# Mutating a minibinder against a Pseudomonas DUF6957 family protein

Target sequence: MAAKTFPGKAFCVVKQWILIDLTVTPVEREKLTSLGLLPMTLFAHEIVLDSKGRFQSGMWVRSNFGKSFTEDYMFETKSTVYLLWGSGLRKEASIGAAFSMKAA

Starting binder, 68 residues: DEENEDNFYTLEEVLRVAREERGFSDGEVEELRRLLEALRAKGVPVYISKKFKFPFFPAPLLFYLLFQ

The predicted pose of the binder on its target:
């Protein structure tokens, strides 16, 4: 059993999050899989902490495609592990809809 | 770019700021501690760049408190 780790990654703790399962075609899914990506993305209304200081507390964030989602709260992207704090939503959306989301 | 230790909050410093400046309850602080400790176990050093801006009292609120 290979334990999942995230050596050297940035992290971001978020609240009021929405984890989006992307509705993709089988061709799109195969392409994502070949790149080591999941058909998933994250939107969160509130950043609580950002390890690299790229954002301020209270800002919203939209992630790229996920690489892994473990333990029901650790959403990994290429550069960042998002810690999903508190309650949130799980929704389905097209790629276009998911990547057009904004906090307002 | 590599940052030195003087430019980072440690886990304990972040939790203190969250309690004292963000008004997190003791329960919320313990939840945050557990999340960050679990992340550390996954190989992520838990330091937060001091470029990250925590909430601070707005000037009008500070003015109000001073003149009570």

The site consisted of target strands bearing the hydrophobic Phe11, Val13, Leu49, Tyr73, Val81, Leu83 and Trp85, flanked by loops around Phe6 and from Ser51 to Ser57. The binder's second helix lay against the strands, and the long loop after it reached the target's Ser51 to Ser57.

All structures and binding effects here were computed, so read them as predictions rather than measurements. Every mutation was made in the binder, and each mutant was compared with the reference, the best design up to that point.

## Phenylalanine in place of Leu32

Leu32, in the second helix, packed against the target's Val13, Leu49 and Trp85. The mutant was predicted to bind far more weakly. It could not be placed reliably on the target, so crowding by the larger ring was only a possible explanation.

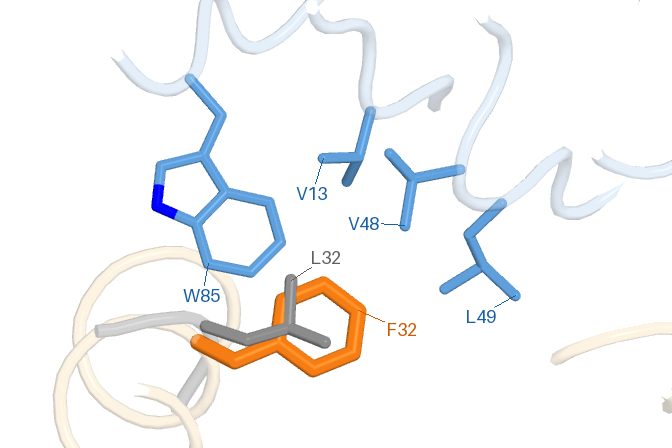
Phenylalanine (new, orange) in place of Leu32 (old, gray), with the target's Val13, Val48, Leu49 and Trp85 in blue. Only one of the repeated predictions is pictured each time, with dashes for its possible hydrogen bonds; the description keeps to bonds found in a majority of the models.

## Tyrosine in place of Phe8, valine in place of Ile48, proline in place of Phe57

Of these loop residues, only Ile48 had steady contacts, with the target's Phe11 and Ser51. The mutant was superior by the score and became the reference.

The binder settled into a shifted position. Tyr8 lay against the target's Phe6 and Pro7, binder Val48 added target Leu49 to its partners, and Pro57 made no lasting contact. The added packing may have helped, but no single mutation could be credited.

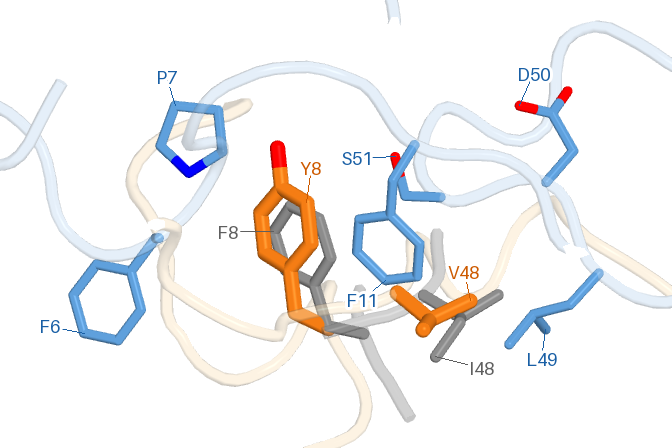
Tyrosine at 8 and valine at 48, with the target's Phe6, Pro7, Phe11, Leu49 and Ser51.

## Leucine in place of Glu28, methionine in place of Leu39, arginine in place of Lys42

In the second helix, Glu28 touched target Trp85, and Leu39 touched target Phe11, Val81 and Leu83. Lys42 formed a salt bridge with target Glu71 and rested on target Met74.

The combination was predicted to be severely damaging. No dependable bound structure emerged, leaving the cause unresolved.

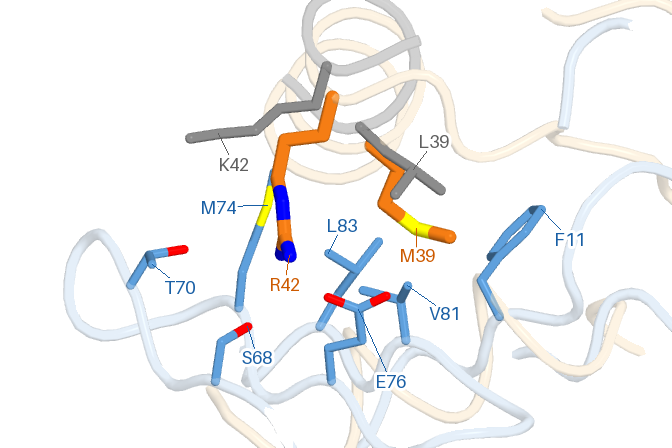
Methionine at 39 and arginine at 42, overlaid on the earlier pose near the target's Phe11, Met74, Val81 and Leu83.

## Valine in place of Glu3, proline in place of Glu5, leucine in place of Lys53

In the N-terminal loop, Glu3 grazed target Phe6 and Glu5 packed against it. Lys53, in the long loop, had no steady partner in this reference. Weaker binding was predicted.

Neither Val3 nor Pro5 held the target, and Leu53 only brushed target Leu49. The binder shifted and its Tyr8 left target Pro7, suggesting a looser hold at the N terminus.

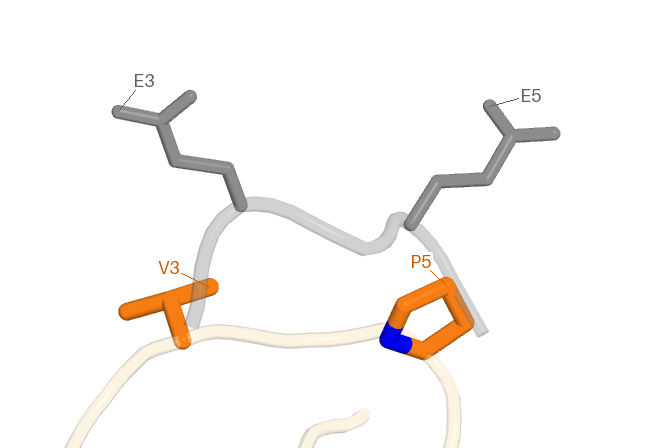
Valine at 3 and proline at 5, with the old binder overlaid on the new pose and no target residue close enough to draw.

## Valine in place of Leu32 and Leu35, leucine in place of Phe63

Leu32 contacted the target's Val13 and Trp85, and Leu35 its Tyr73 and Trp85. Phe63, in the third helix, had no regular target contact.

This mutant was far inferior by the score and gave no trustworthy pose. Valine is shorter than leucine and less comfortable in helices, which may have mattered, although the Phe63 mutation could also have disturbed the fold.

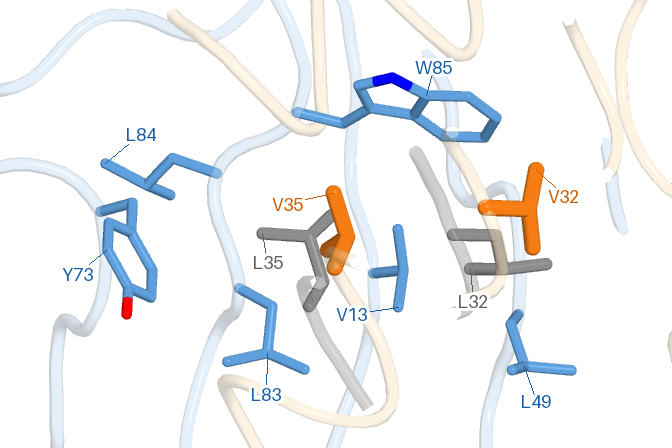
Valines at 32 and 35, overlaid on the earlier pose near the target's Val13, Tyr73 and Trp85.

## Phenylalanine in place of Ala38

Ala38, in the second helix, sat against target Tyr73. The mutation was predicted to be damaging. The ring reached the target's Glu71 and Met74 as well as Tyr73, but a wider footprint need not fit better, and it may have intruded on the neighboring salt bridge.

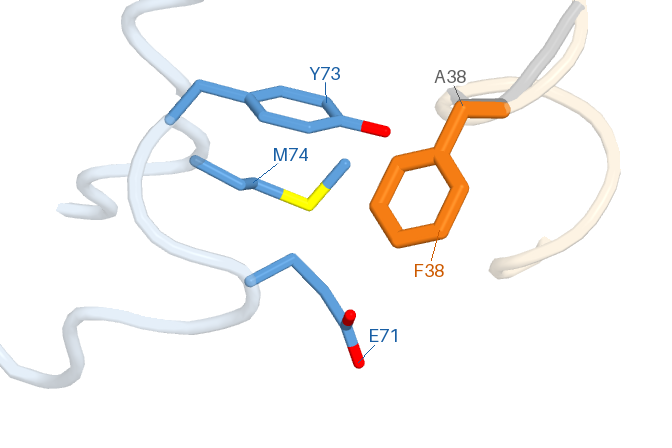
Phenylalanine in place of Ala38, with the target's Glu71, Tyr73 and Met74.

## Isoleucine in place of Pro55

Pro55, in the long loop, had no steady contact in this reference. The mutant was predicted to bind more tightly and was carried forward as the new reference.

The backbone of Ile55 hydrogen-bonded to target Ser57. Binder Lys53 gained backbone hydrogen bonds with the target's Gln56 and Ser57, and binder Phe52 packed on that Gln56. Replacing proline frees a backbone NH and relaxes the chain's geometry, which plausibly let the loop settle.

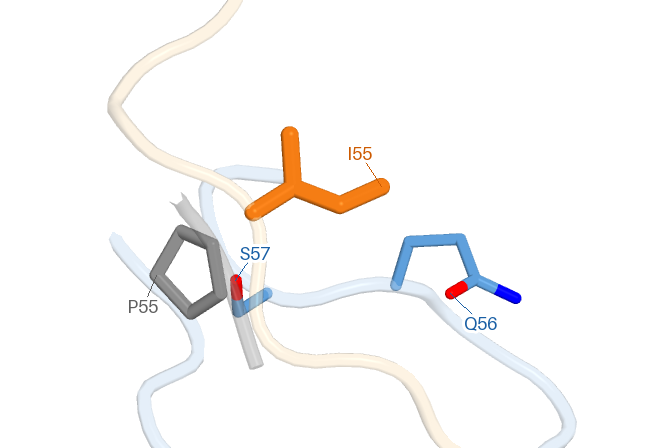
Isoleucine in place of Pro55, with the target's Gln56 and Ser57.

## Tryptophan in place of Leu39

Leu39 occupied the hydrophobic patch formed by the target's Phe11, Val81 and Leu83. Much weaker binding was predicted for the mutant.

Trp39 kept those partners and added target Met74, but the binder moved and its Ala38 lost target Tyr73. The indole was probably too bulky to leave the helix in place.

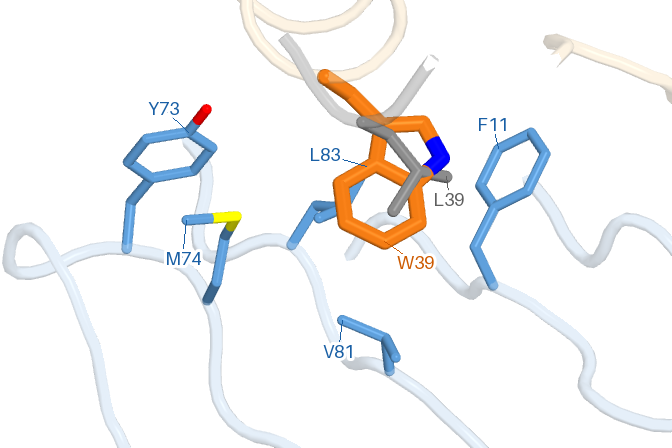
Tryptophan in place of Leu39, with the target's Phe11, Tyr73, Met74, Val81 and Leu83.

## Asparagine in place of Ser49

Ser49, in the long loop, made a backbone-to-backbone hydrogen bond with target Ser51 and packed on target Lys52. The mutation was predicted to be tolerated, without gain, so the reference stood. Asn49 preserved both interactions, suggesting room for another compact polar residue.

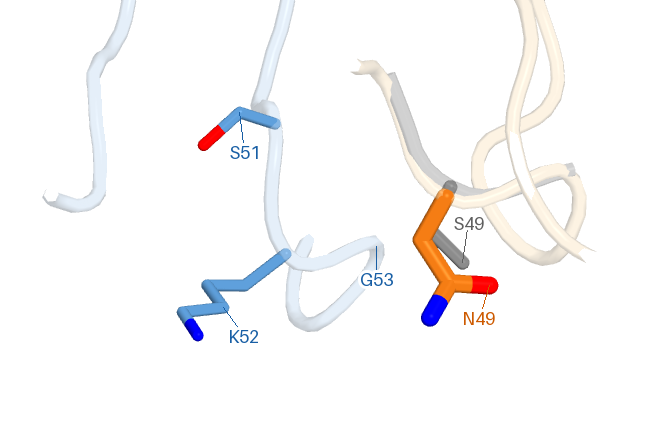
Asparagine in place of Ser49, with the target's Ser51, Lys52 and Gly53.

## Valine in place of Leu39, arginine in place of Lys42, serine in place of Phe54

Leu39 covered the target's Phe11 patch, Lys42 paired with target Glu71, and Phe54 in the long loop packed on target Leu49. The mutant was inferior by the score.

In a shifted pose, Val39 retained leucine's partners, while Arg42 traded the salt bridge for a hydrogen bond to target Thr70. Ser54 gave up its packing for backbone hydrogen bonds with the target's Asp50 and Ser57. These polar contacts apparently did not repay the losses.

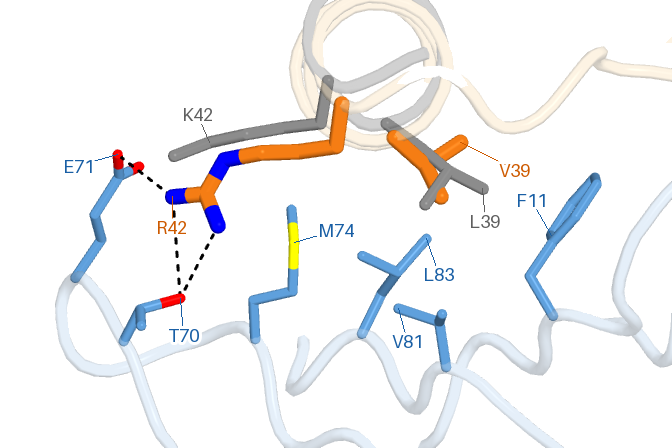
Valine at 39 and arginine at 42, with the target's Phe11, Thr70, Glu71, Met74, Val81 and Leu83.

## Phenylalanine in place of Leu66

Leu66, in the third helix, had no persistent target contact. Predicted binding was essentially unchanged, and the mutation was not kept. Phe66 also stayed off the target, which probably explained the indifference, although binder Lys53 lost its backbone bond to target Ser57.

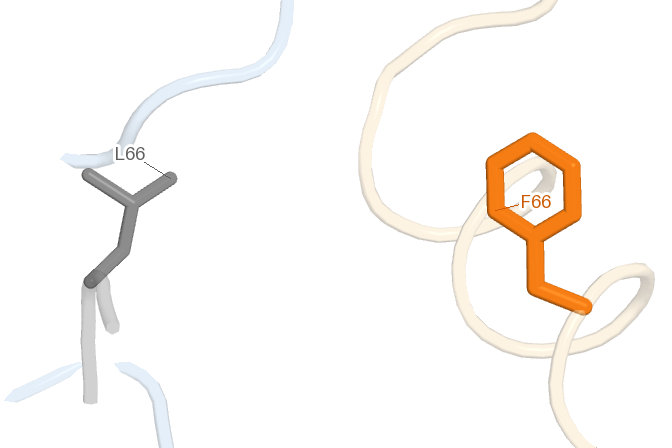
Phenylalanine in place of Leu66, with the old binder overlaid on the new pose and no target residue within drawing range.

## Isoleucine in place of Leu39

Leu39 rested on the target's Phe11, Val81 and Leu83. The mutant was predicted to bind more weakly.

Ile39 lost target Phe11 and picked up the target's Phe6 and Met74. The binder shifted, taking its Glu5 and Tyr8 off that Phe6. Since isoleucine and leucine are isomers, shape seemed to matter here as well as size.

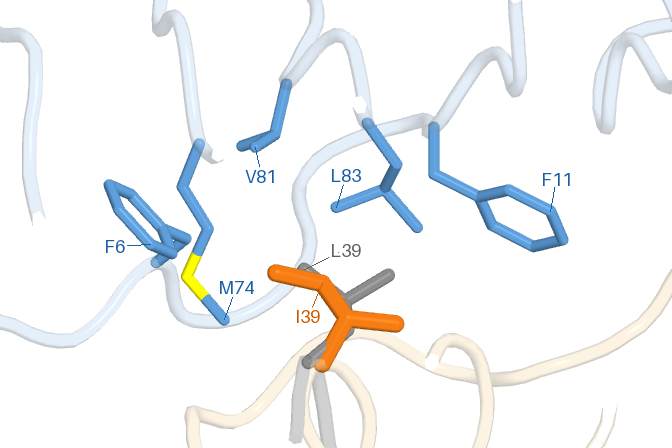
Isoleucine in place of Leu39, with the target's Phe6, Phe11, Met74, Val81 and Leu83.

## Asparagine in place of Phe67

Phe67, in the third helix, packed on target Phe43. The mutation was predicted to be tolerated, leaving the reference as it was. Asn67 made no steady contact, and binder Ile55 lost its bond to target Ser57, so neither interaction appeared essential.

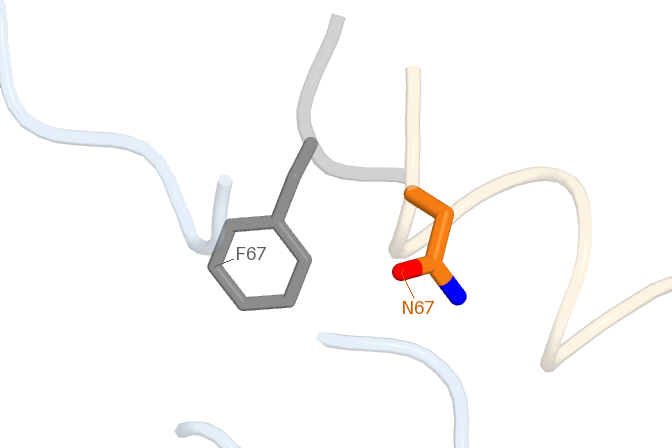
Asparagine in place of Phe67, with the old binder overlaid on the new pose and no target residue near enough to show.

## Glutamine in place of Ser49

Ser49 bonded to the backbone of target Ser51 and touched target Lys52. This mutation was predicted to be highly damaging.

Gln49 kept both interactions, so local contacts did not explain the result. However, the pose changed: binder Glu2 lost its salt bridge to target Lys52, and binder Glu5 and Tyr8 left target Phe6. Glutamine's extra length over asparagine may have displaced the N-terminal loop.

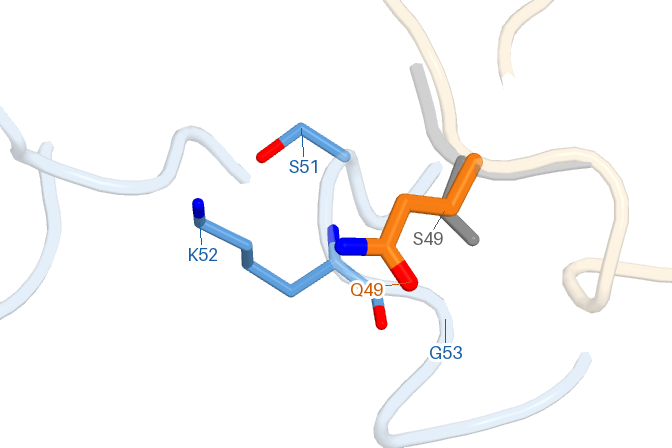
Glutamine in place of Ser49, with the target's Ser51, Lys52 and Gly53.

## Methionine in place of Phe56

Phe56, in the long loop, had no steady target partner. The mutant was about level by the score and was not adopted.

Met56 packed on target Gln56, and a backbone bond to target Ser57 passed from binder Ile55 to Phe54. Binder Glu2 lost its salt bridge, so gains and losses may have canceled.

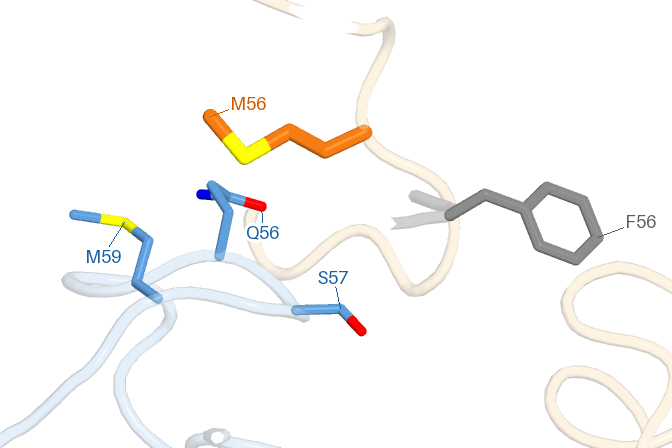
Methionine in place of Phe56, with the old binder overlaid on the new pose near the target's Gln56, Ser57 and Met59.

## Methionine in place of Glu5, phenylalanine in place of Leu32, leucine in place of Ile55

Glu5 touched target Phe6, Leu32 touched target Val13 and Trp85, and Ile55 hydrogen-bonded to target Ser57. Together the mutations were predicted to weaken binding.

Met5 stayed on target Phe6, Phe32 spread onto the target's Val48 and Leu49, and Leu55 merely grazed target Ser57. The earlier single mutant made Phe32 a suspect, although the ring could be accommodated this time.

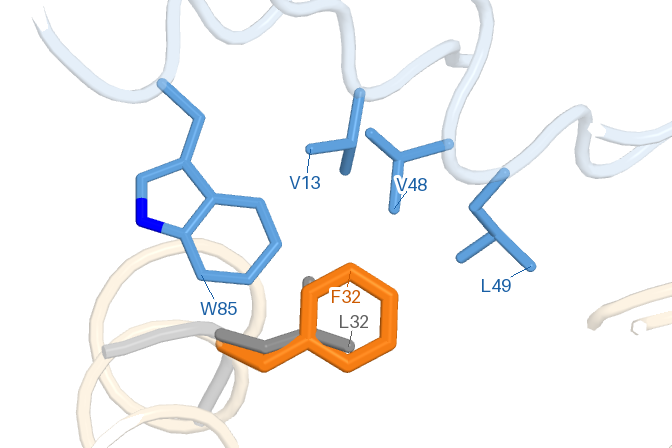
Phenylalanine in place of Leu32, with the target's Val13, Val48, Leu49 and Trp85.

## Leucine in place of Phe54, arginine in place of Ile55, asparagine in place of Phe67

Phe54 packed on target Leu49, Ile55 bonded to target Ser57, and Phe67 met target Phe43. The mutant was far inferior by the score.

Leu54 scarcely reached target Leu49, Arg55 and Asn67 had no steady contacts, and the binder shifted. Because Asn67 alone had been tolerated, the loop mutations were the likelier cause.

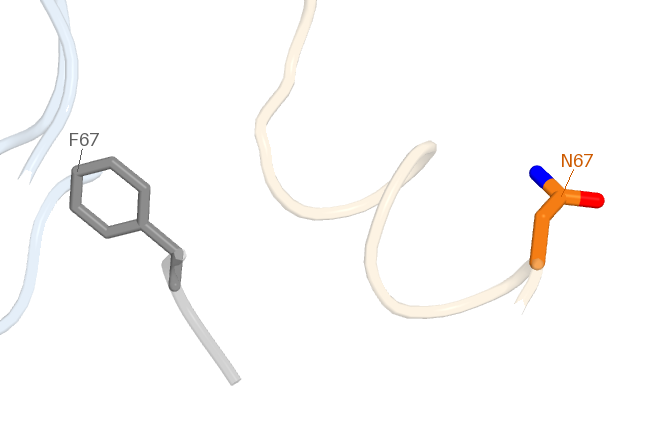
Asparagine in place of Phe67, with the old binder overlaid on the new pose and no target residue close enough to appear.

## What this target wants from a binder

The best design carried Tyr8, Val48, Ile55 and Pro57. It was far superior to the start by the score, with a confidently modeled interface.

Final sequence: DEENEDNYYTLEEVLRVAREERGFSDGEVEELRRLLEALRAKGVPVYVSKKFKFIFPPAPLLFYLLFQ

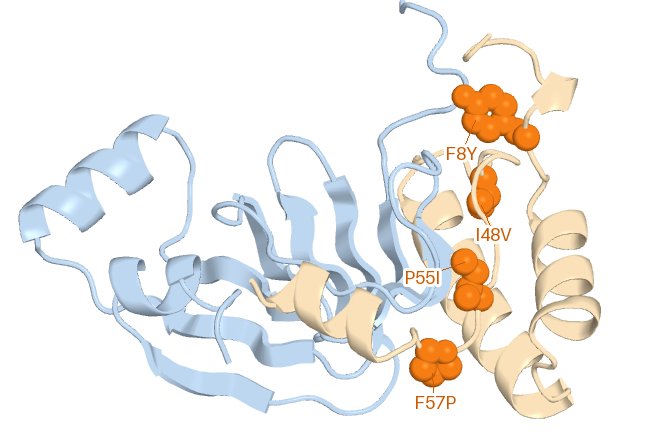
The final complex, with the target pale blue, the binder pale orange and side chains that differ from the start as orange spheres.

The predictions favored leucines at binder positions 32, 35 and 39, covering the target's hydrophobic strands. Evidence was strongest at 39, where tryptophan and isoleucine each did worse alone, and weakest at 35, which was never changed alone. They also favored a small residue at 38 and, less certainly, Lys42 opposite target Glu71.

In the long loop, the predictions favored compact serine or asparagine at 49, and isoleucine over proline at 55, where the backbone met target Ser57. Phe54 on target Leu49 seemed worth keeping, as did the N-terminal contacts with target Phe6, though both were tested only in combination. Positions 56, 66 and 67 accepted the changes tried.

The predictions argued against large aromatics at 32, 38 and 39, and against glutamine at 49. On this surface, touching more target residues did not by itself improve predicted binding.